Editing a nanobody against a DUF4157 domain-containing protein

One tyrosine on a helix of the target lay where two loops of the starting nanobody met, touched by both CDR2 and CDR3. The target was a DUF4157 domain-containing protein from Chryseosolibacter, possibly just one domain of it. All structures and binding effects here were computed rather than measured, and may be mistaken.

Target sequence: MLPLKIYTRKRIFNYYTGLSFFIFIWISKLTKDETRLVRHEKIHFLQQVEMLFIFHWLLYAYFYIVSRAKGHGHYVAYRYNPFEIEAYDNEHDVNYLKTRGYFAWAGYVRKYHEFLSRNFEGLPRTRNTIY

Starting nanobody: QVQLQESGGGLVQAGDSLRLSCTTSGSSFGDYTMGWFRQAPGEEREFGASIDPVYYTYYADSVKGRFTISRDNAKNTVYLQMNSLKAEDTAVYYCAARNAMYNPGDENFDYWGQGTQVTVSS

The predicted pose of the binder on its target:
Amino acid sequence: MLPLKIYTRKRIFNYYTGLSFFIFIWISKLTKDETRLVRHEKIHFLQQVEMLFIFHWLLYAYFYIVSRAKGHGHYVAYRYNPFEIEAYDNEHDVNYLKTRGYFAWAGYVRKYHEFLSRNFEGLPRTRNTIY
Amino acid sequence: QVQLQESGGGLVQAGDSLRLSCTTSGSSFGDYTMGWFRQAPGEEREFGASIDPVYYTYYADSVKGRFTISRDNAKNTVYLQMNSLKAEDTAVYYCAARNAMYNPGDENFDYWGQGTQVTVSS
């Protein structure tokens, strides 16, 4: 049954407890809520399927790069990518995978543009953390 | 890495308001998503509210509209303003934190305070 789950002992890329790519989802055993995480990564799988995988990857990269080009750091570029907004906002809804409409991520593009235009000056920064 | 200290709990009457504070120690408060959880007697700990490094907030349905989470990064402090309190809000309230920059895909909170008691009498 797709997607195929792969369990890992470590965080993926030393950061993530989950990842969705192609027909696979990776679930780190370090997660403290596997059910939520699996749902989160299955949302990403559905995003990929409806966009024939490659178009999802390209558009994901586009949203990310535009955010970085506007001067935002990895957190904003990642977390407020429309695909990630959809996944995070709905990962707690046990029925979401059943009720999700095609291209549901598109409904989050307005929120993406809101964060794209925000000025995060004055917030604390660390060496590896730029908002 | 992060130590959390709640304050502001107490005994109030139904309909009253109460403001909880949670002060953090350690580095990089601005990298953390902060949350408030609560645990009523004999029940499991439940999510109340959270606020991320860029001030995005999320609320449980049971408190939405009555509770407001906020943060002051200059003071390393997160707040929970609780309005229109009900007897069912009686619980120990816990401040929690997770590093949003290290674990962006993991919503579990790694650091917890010791809790502050809120009691709402009828």

That tyrosine was the target's Tyr75. Numbering runs sequentially along each chain, not by an antibody scheme. Every edit was made in the binder, on the running best.

G30Y, Y55F and N108F together decreased predicted affinity. In CDR1, Gly30 had made a backbone hydrogen bond to target Tyr131; in CDR2, Tyr55 had rested on target Leu123; and in CDR3, Asn108 had hydrogen-bonded to the backbone of target Lys32. Phenylalanine's side chain cannot make that last bond, but the variant had no reliable pose, and no single edit could be blamed.

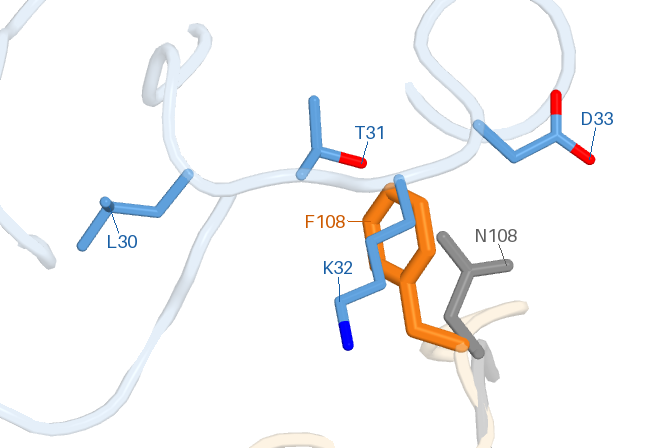
N108F overlaid on the earlier pose near target Thr31 and Lys32, with the old side chain gray, the new one orange and target residues blue. Dashes in these pictures mark polar contacts in a single prediction; the text counts only contacts that most of the models share.

Predicted affinity also decreased with G105L and D106E in CDR3. Gly105 had only grazed the target, while Asp106 lay against target Thr17. The new pose was uncertain, though leucine may have restricted a loop that relied on glycine's flexibility.

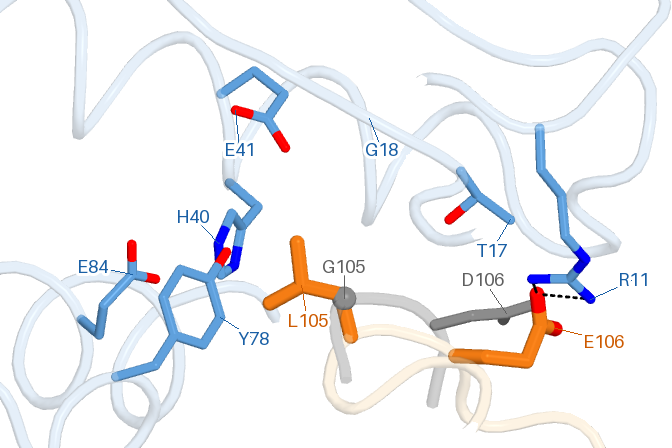
G105L and D106E with target Thr17, His40, Glu41 and Tyr78.

Y56L in CDR2 decreased predicted affinity. Tyr56 had packed against target Tyr80, Lys111 and Phe115 and hydrogen-bonded to Lys111. Leucine offers neither a flat ring nor a hydroxyl, a plausible cost, although its placement was unresolved.

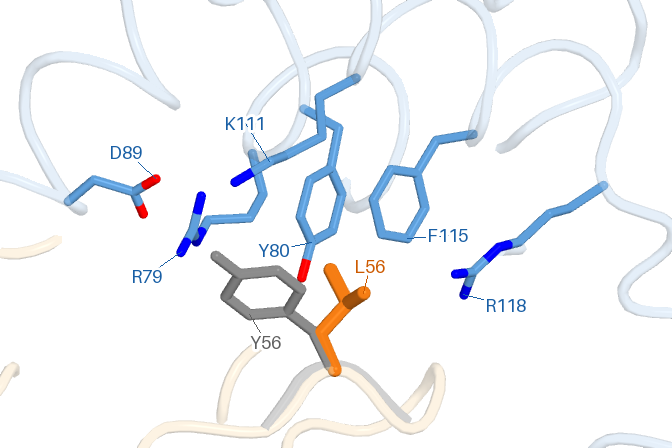
Y56L overlaid on the earlier pose near target Tyr80, Lys111 and Phe115.

With Y56N, predicted affinity decreased too. Asparagine can hydrogen-bond, but is probably too small to cover the same aromatic patch. No dependable pose emerged.

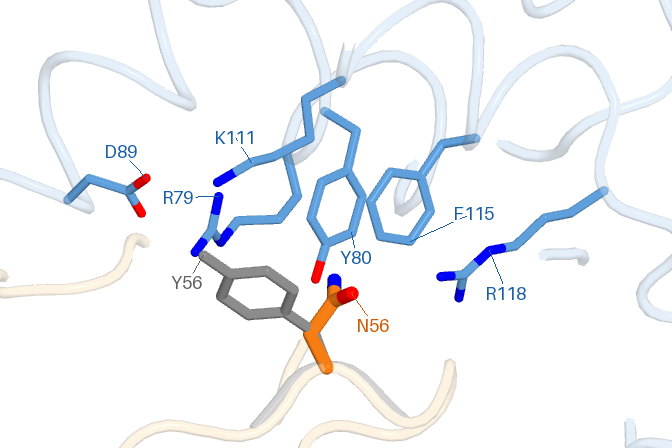
Y56N overlaid on the earlier pose near target Tyr80, Lys111 and Phe115.

D110W in CDR3 brought a decrease in predicted affinity. Asp110 had only brushed target Lys32, and the variant could not be placed reliably. Losing a negative charge near that lysine, or adding bulk, might have been responsible.

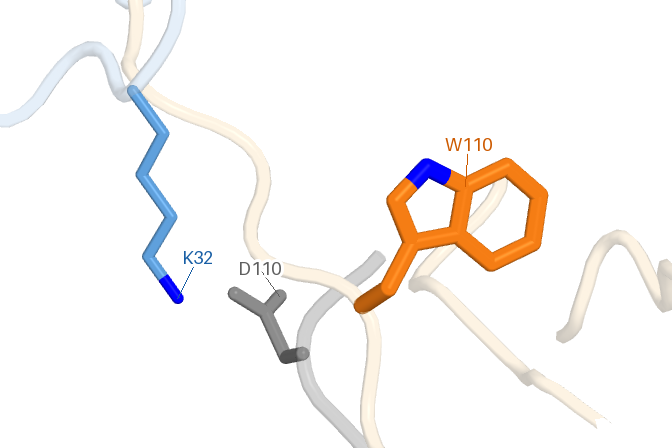
D110W overlaid on the earlier pose beside target Lys32.

Y56M decreased predicted affinity, again leaving the pose in doubt. A flexible hydrophobic chain apparently could not replace tyrosine's ring and hydroxyl either.

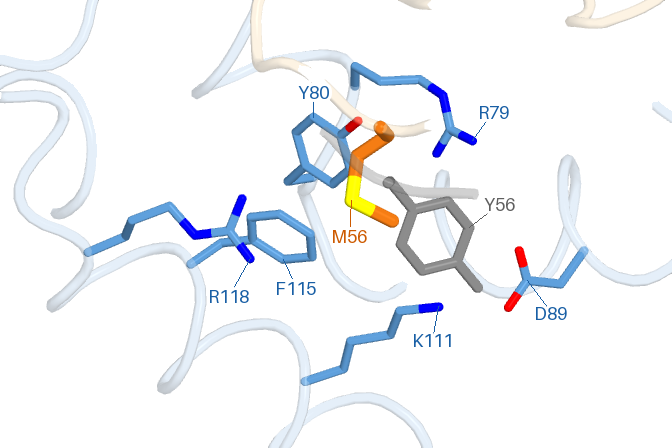
Y56M with target Tyr80, Lys111 and Phe115.

Predicted affinity decreased with D52R in CDR2. Asp52 had hydrogen-bonded to target Tyr75 and Tyr80. Arginine is much longer and donates hydrogen bonds rather than accepting them, so it probably could not serve both hydroxyls, though the model did not settle its position.

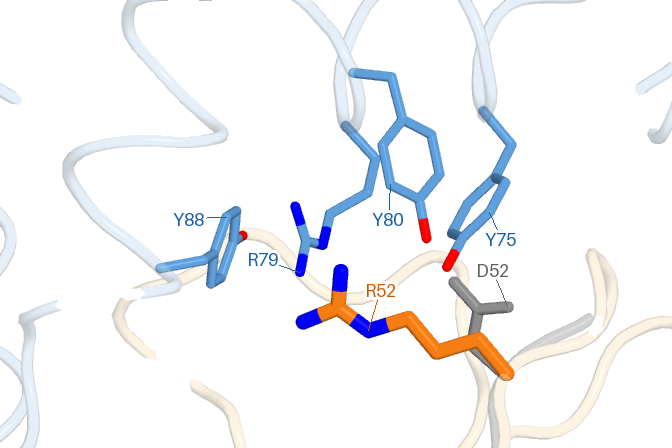
D52R overlaid on the earlier pose near target Tyr75 and Tyr80.

Y58K, D106K and N108D produced a large increase in predicted affinity, and this variant became the running best. In CDR2, Tyr58 had lacked a steady contact, whereas Lys58 formed a salt bridge with target Glu91 and hydrogen-bonded to the backbone of target Tyr88. Lys106, in place of the aspartate against target Thr17, made a salt bridge with target Glu41 and hydrogen bonds to His40 and Tyr88. Asp108 kept the bond to the target's Lys32 backbone, adding hydrogen bonds to Thr17 and Thr31 and a salt bridge with Arg36.

Each new charge had found an opposite one, which likely explained the gain, although the individual shares were unknown. Framework Phe47 also came to rest on target His92.

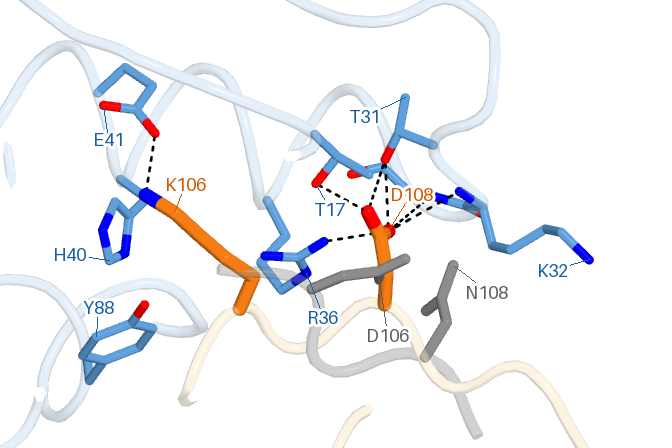
D106K and N108D with target Thr31, Lys32, Arg36, His40 and Glu41.

Combining P104F and K106Y decreased predicted affinity. Pro104 in CDR3 had nestled against target Tyr15, Tyr75 and Tyr78, while Phe104 lay on Tyr16 and His74 and made a backbone hydrogen bond to Tyr78. Tyr106 packed on target Leu37 but gave up the lysine's bonds to His40, Glu41 and Tyr88. The new packing seemingly did not repay the lost polar contacts or the proline's rigidity.

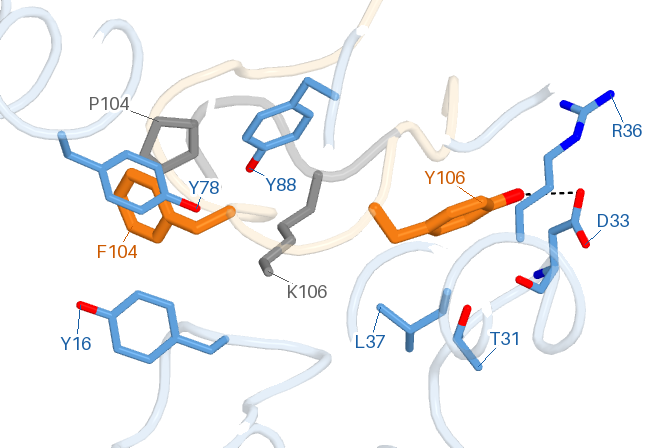
K106Y and P104F with target Tyr16, Leu37, Tyr78 and Tyr88.

For G30Y, D31E and Y56L together, predicted affinity decreased sharply. Gly30 had been skimming target Tyr131, its CDR1 neighbour Asp31 had paired with target Arg125, and Tyr56 had by now added a hydrogen bond to target Asp89. No trustworthy pose was found. Y56L had been unfavourable alone, so it probably contributed.

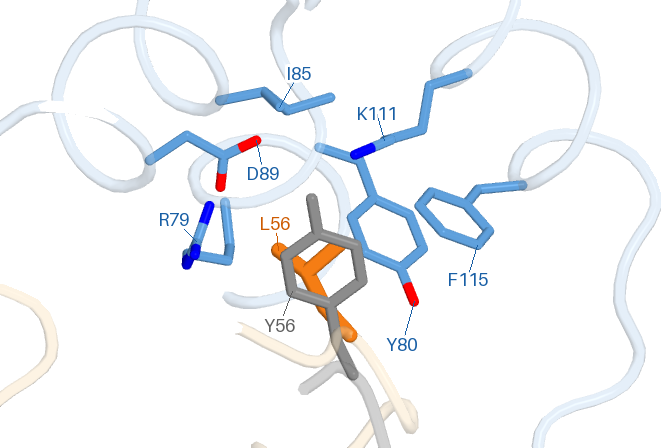
Y56L with target Tyr80, Asp89, Lys111 and Phe115.

N103Y in CDR3 left predicted affinity about unchanged, and was not kept. Asn103 had made only glancing contacts, while Tyr103 packed against target Arg11 and Tyr15. Binder Asp108 lost its hydrogen bond to target Thr17. The site evidently had room for a ring without rewarding it.

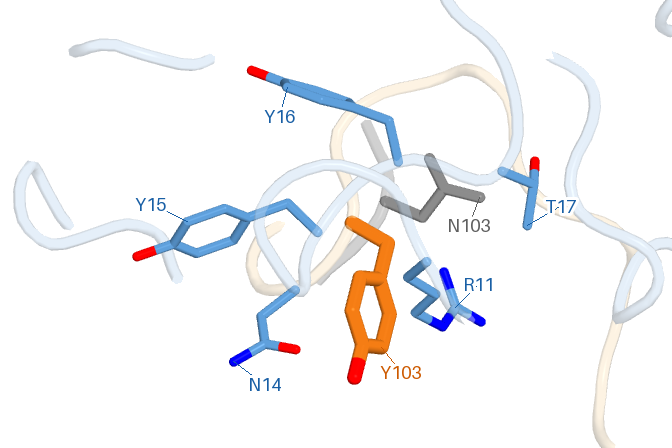
N103Y with target Arg11, Tyr15 and Thr17.

A large decrease in predicted affinity followed A100G, Y102I and D108M, all in CDR3. Ala100 had sat on target Tyr75, Tyr102 had packed on and hydrogen-bonded to target Arg11, and Asp108 had held its polar network around target Thr31 and Arg36. Methionine cannot reproduce that network, but with three edits and an unresolved pose the cause stayed open.

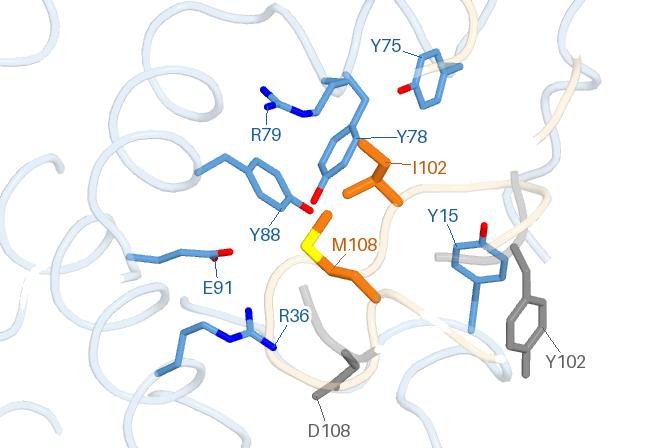
D108M and Y102I with target Tyr15, Arg36, Tyr75 and Tyr78.

Y102G with N103R increased predicted affinity, and both were carried into the running best. Gly102 made no lasting contact, giving up the tyrosine's hold on target Arg11. Arg103 packed against Arg11 despite their like charges, and binder Glu107 was no longer close to the similarly charged target Glu91. That relief also occurred with N103Y, without benefit, so the contacts did not really explain the gain. Glycine may have let the loop relax.

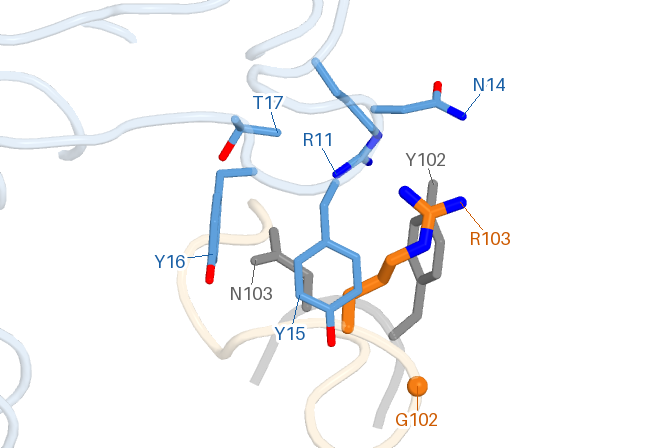
N103R and Y102G with target Arg11, Tyr15 and Thr17.

Predicted affinity decreased steeply with F109R and D110S in CDR3. Phe109 and Asp110 had made only faint contact with target His92 and Lys32, respectively, and the variant's pose was unreliable. The pair may have disturbed the loop's own packing or made it too positive near Lys32.

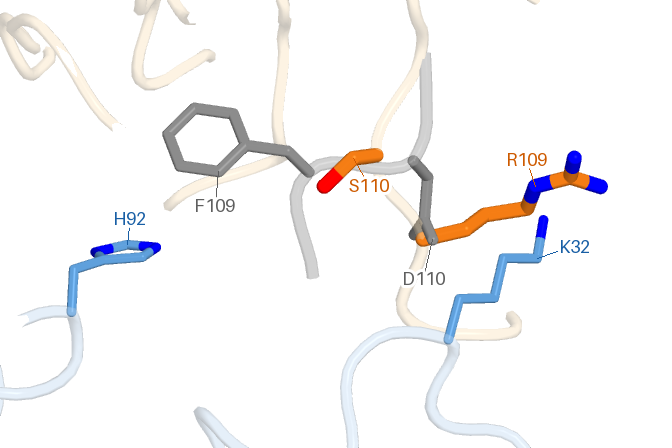
F109R and D110S overlaid on the earlier pose near target Lys32 and His92.

M101E in CDR3 decreased predicted affinity. Met101 had lain against target Tyr75, Thr129 and Tyr131, whereas Glu101 touched Asn128 instead. A carboxylate probably suited those aromatic surfaces poorly, and new hydrogen bonds from binder Asp31 and Asp108 did not compensate.

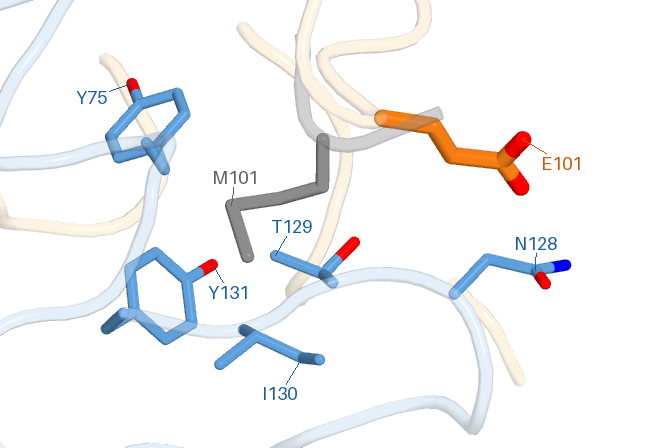
M101E with target Tyr75, Asn128, Thr129 and Tyr131.

Y56E, G105W and E107Y together decreased predicted affinity greatly. Tyr56 had still occupied its aromatic patch, Gly105 had grazed target Tyr78 and Tyr88, and Glu107 had formed a salt bridge with target Arg11. The pose was undetermined, but an acid near target Asp89, a bulky ring replacing glycine and a lost charge pair were all plausible costs.

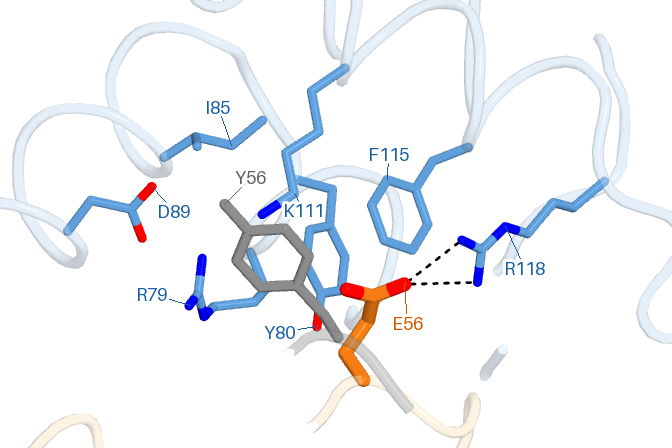
Y56E with target Tyr80, Asp89, Lys111 and Phe115.

With P104N, E107D and D108Y, predicted affinity showed a large decrease. Pro104 had packed on target Tyr15, Tyr16 and Tyr78, while Glu107 and Asp108 had paired with target Arg11 and Arg36. No credible pose was obtained. The loop may have suffered from losing its proline, shortening one acid and removing the other.

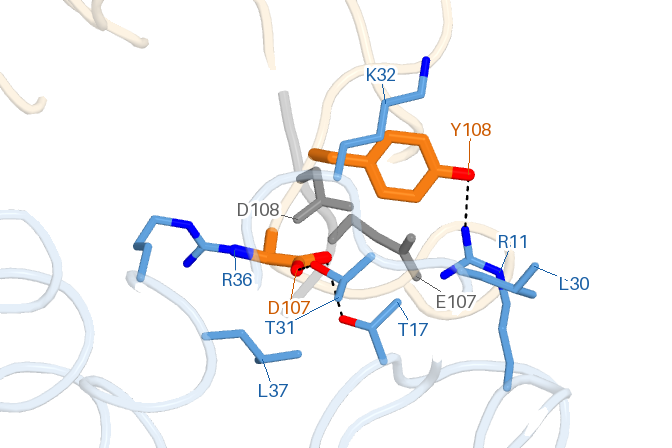
D108Y and E107D with target Arg11, Thr31, Lys32 and Arg36.

F109Y increased predicted affinity and joined the running best. Like the phenylalanine, Tyr109 scarcely touched target His92. The gains lay elsewhere: binder Arg98 packed on target Tyr88, and binder Gly105 formed a backbone-to-backbone hydrogen bond with target Thr17. The added hydroxyl may therefore have acted indirectly, by adjusting how CDR3 sat.

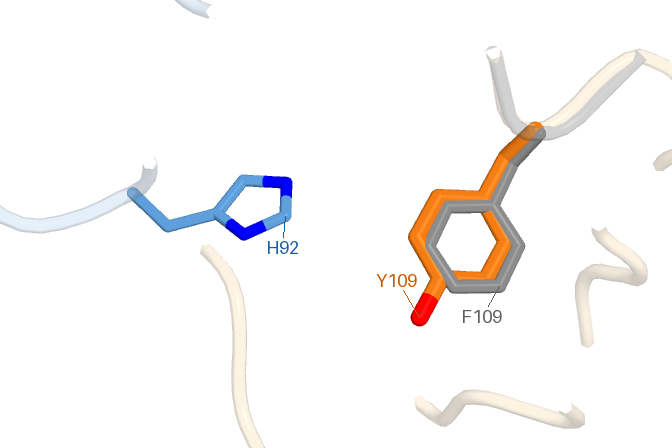
F109Y beside target His92.

That variant was the best overall, carrying Y58K, Y102G, N103R, D106K, N108D and F109Y. Its predicted affinity was far above the starting design's, and its interface was modelled with confidence.

Final nanobody: QVQLQESGGGLVQAGDSLRLSCTTSGSSFGDYTMGWFRQAPGEEREFGASIDPVYYTKYADSVKGRFTISRDNAKNTVYLQMNSLKAEDTAVYYCAARNAMGRPGKEDYDYWGQGTQVTVSS

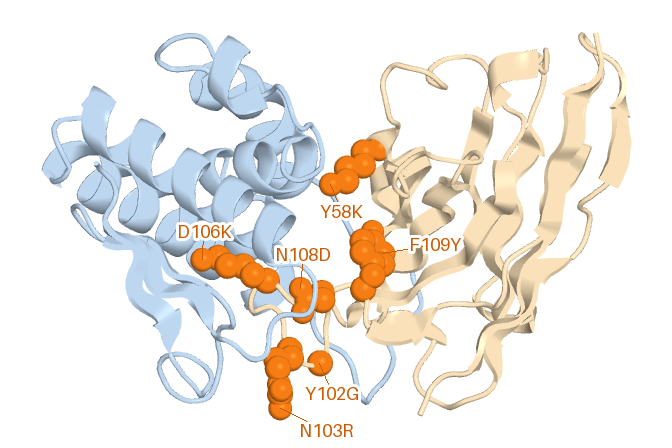
The final complex, with the target pale blue, the binder pale orange and side chains that differ from the start as orange spheres.

The predictions favoured a binder that covered the target's aromatic surface and matched the charges beside it. In CDR2, that meant a short hydrogen-bond acceptor, Asp52, for target Tyr75 and Tyr80, and tyrosine at 56 against target Tyr80, Lys111 and Phe115. Binder Val54, never edited, added hydrophobic packing, while Lys58 ended up at target Tyr88 and Asp89. In CDR3, Ala100, Met101 and Pro104 supplied nonpolar surfaces for the target's tyrosines.

The favoured charges were lysine at binder position 106 for target Glu41, glutamate at 107 for Arg11, and aspartate at 108 for Arg36 and at 110 for Lys32, though most were only tested in combination. Glycine at 102 and 105, arginine at 103 and tyrosine at 109 completed the preferred loop. The predictions argued against replacing Tyr56, putting arginine at 52, an acid at 101 or tryptophan at 110 and, less certainly, against bulk at 105 or uncharged side chains at 106 to 108.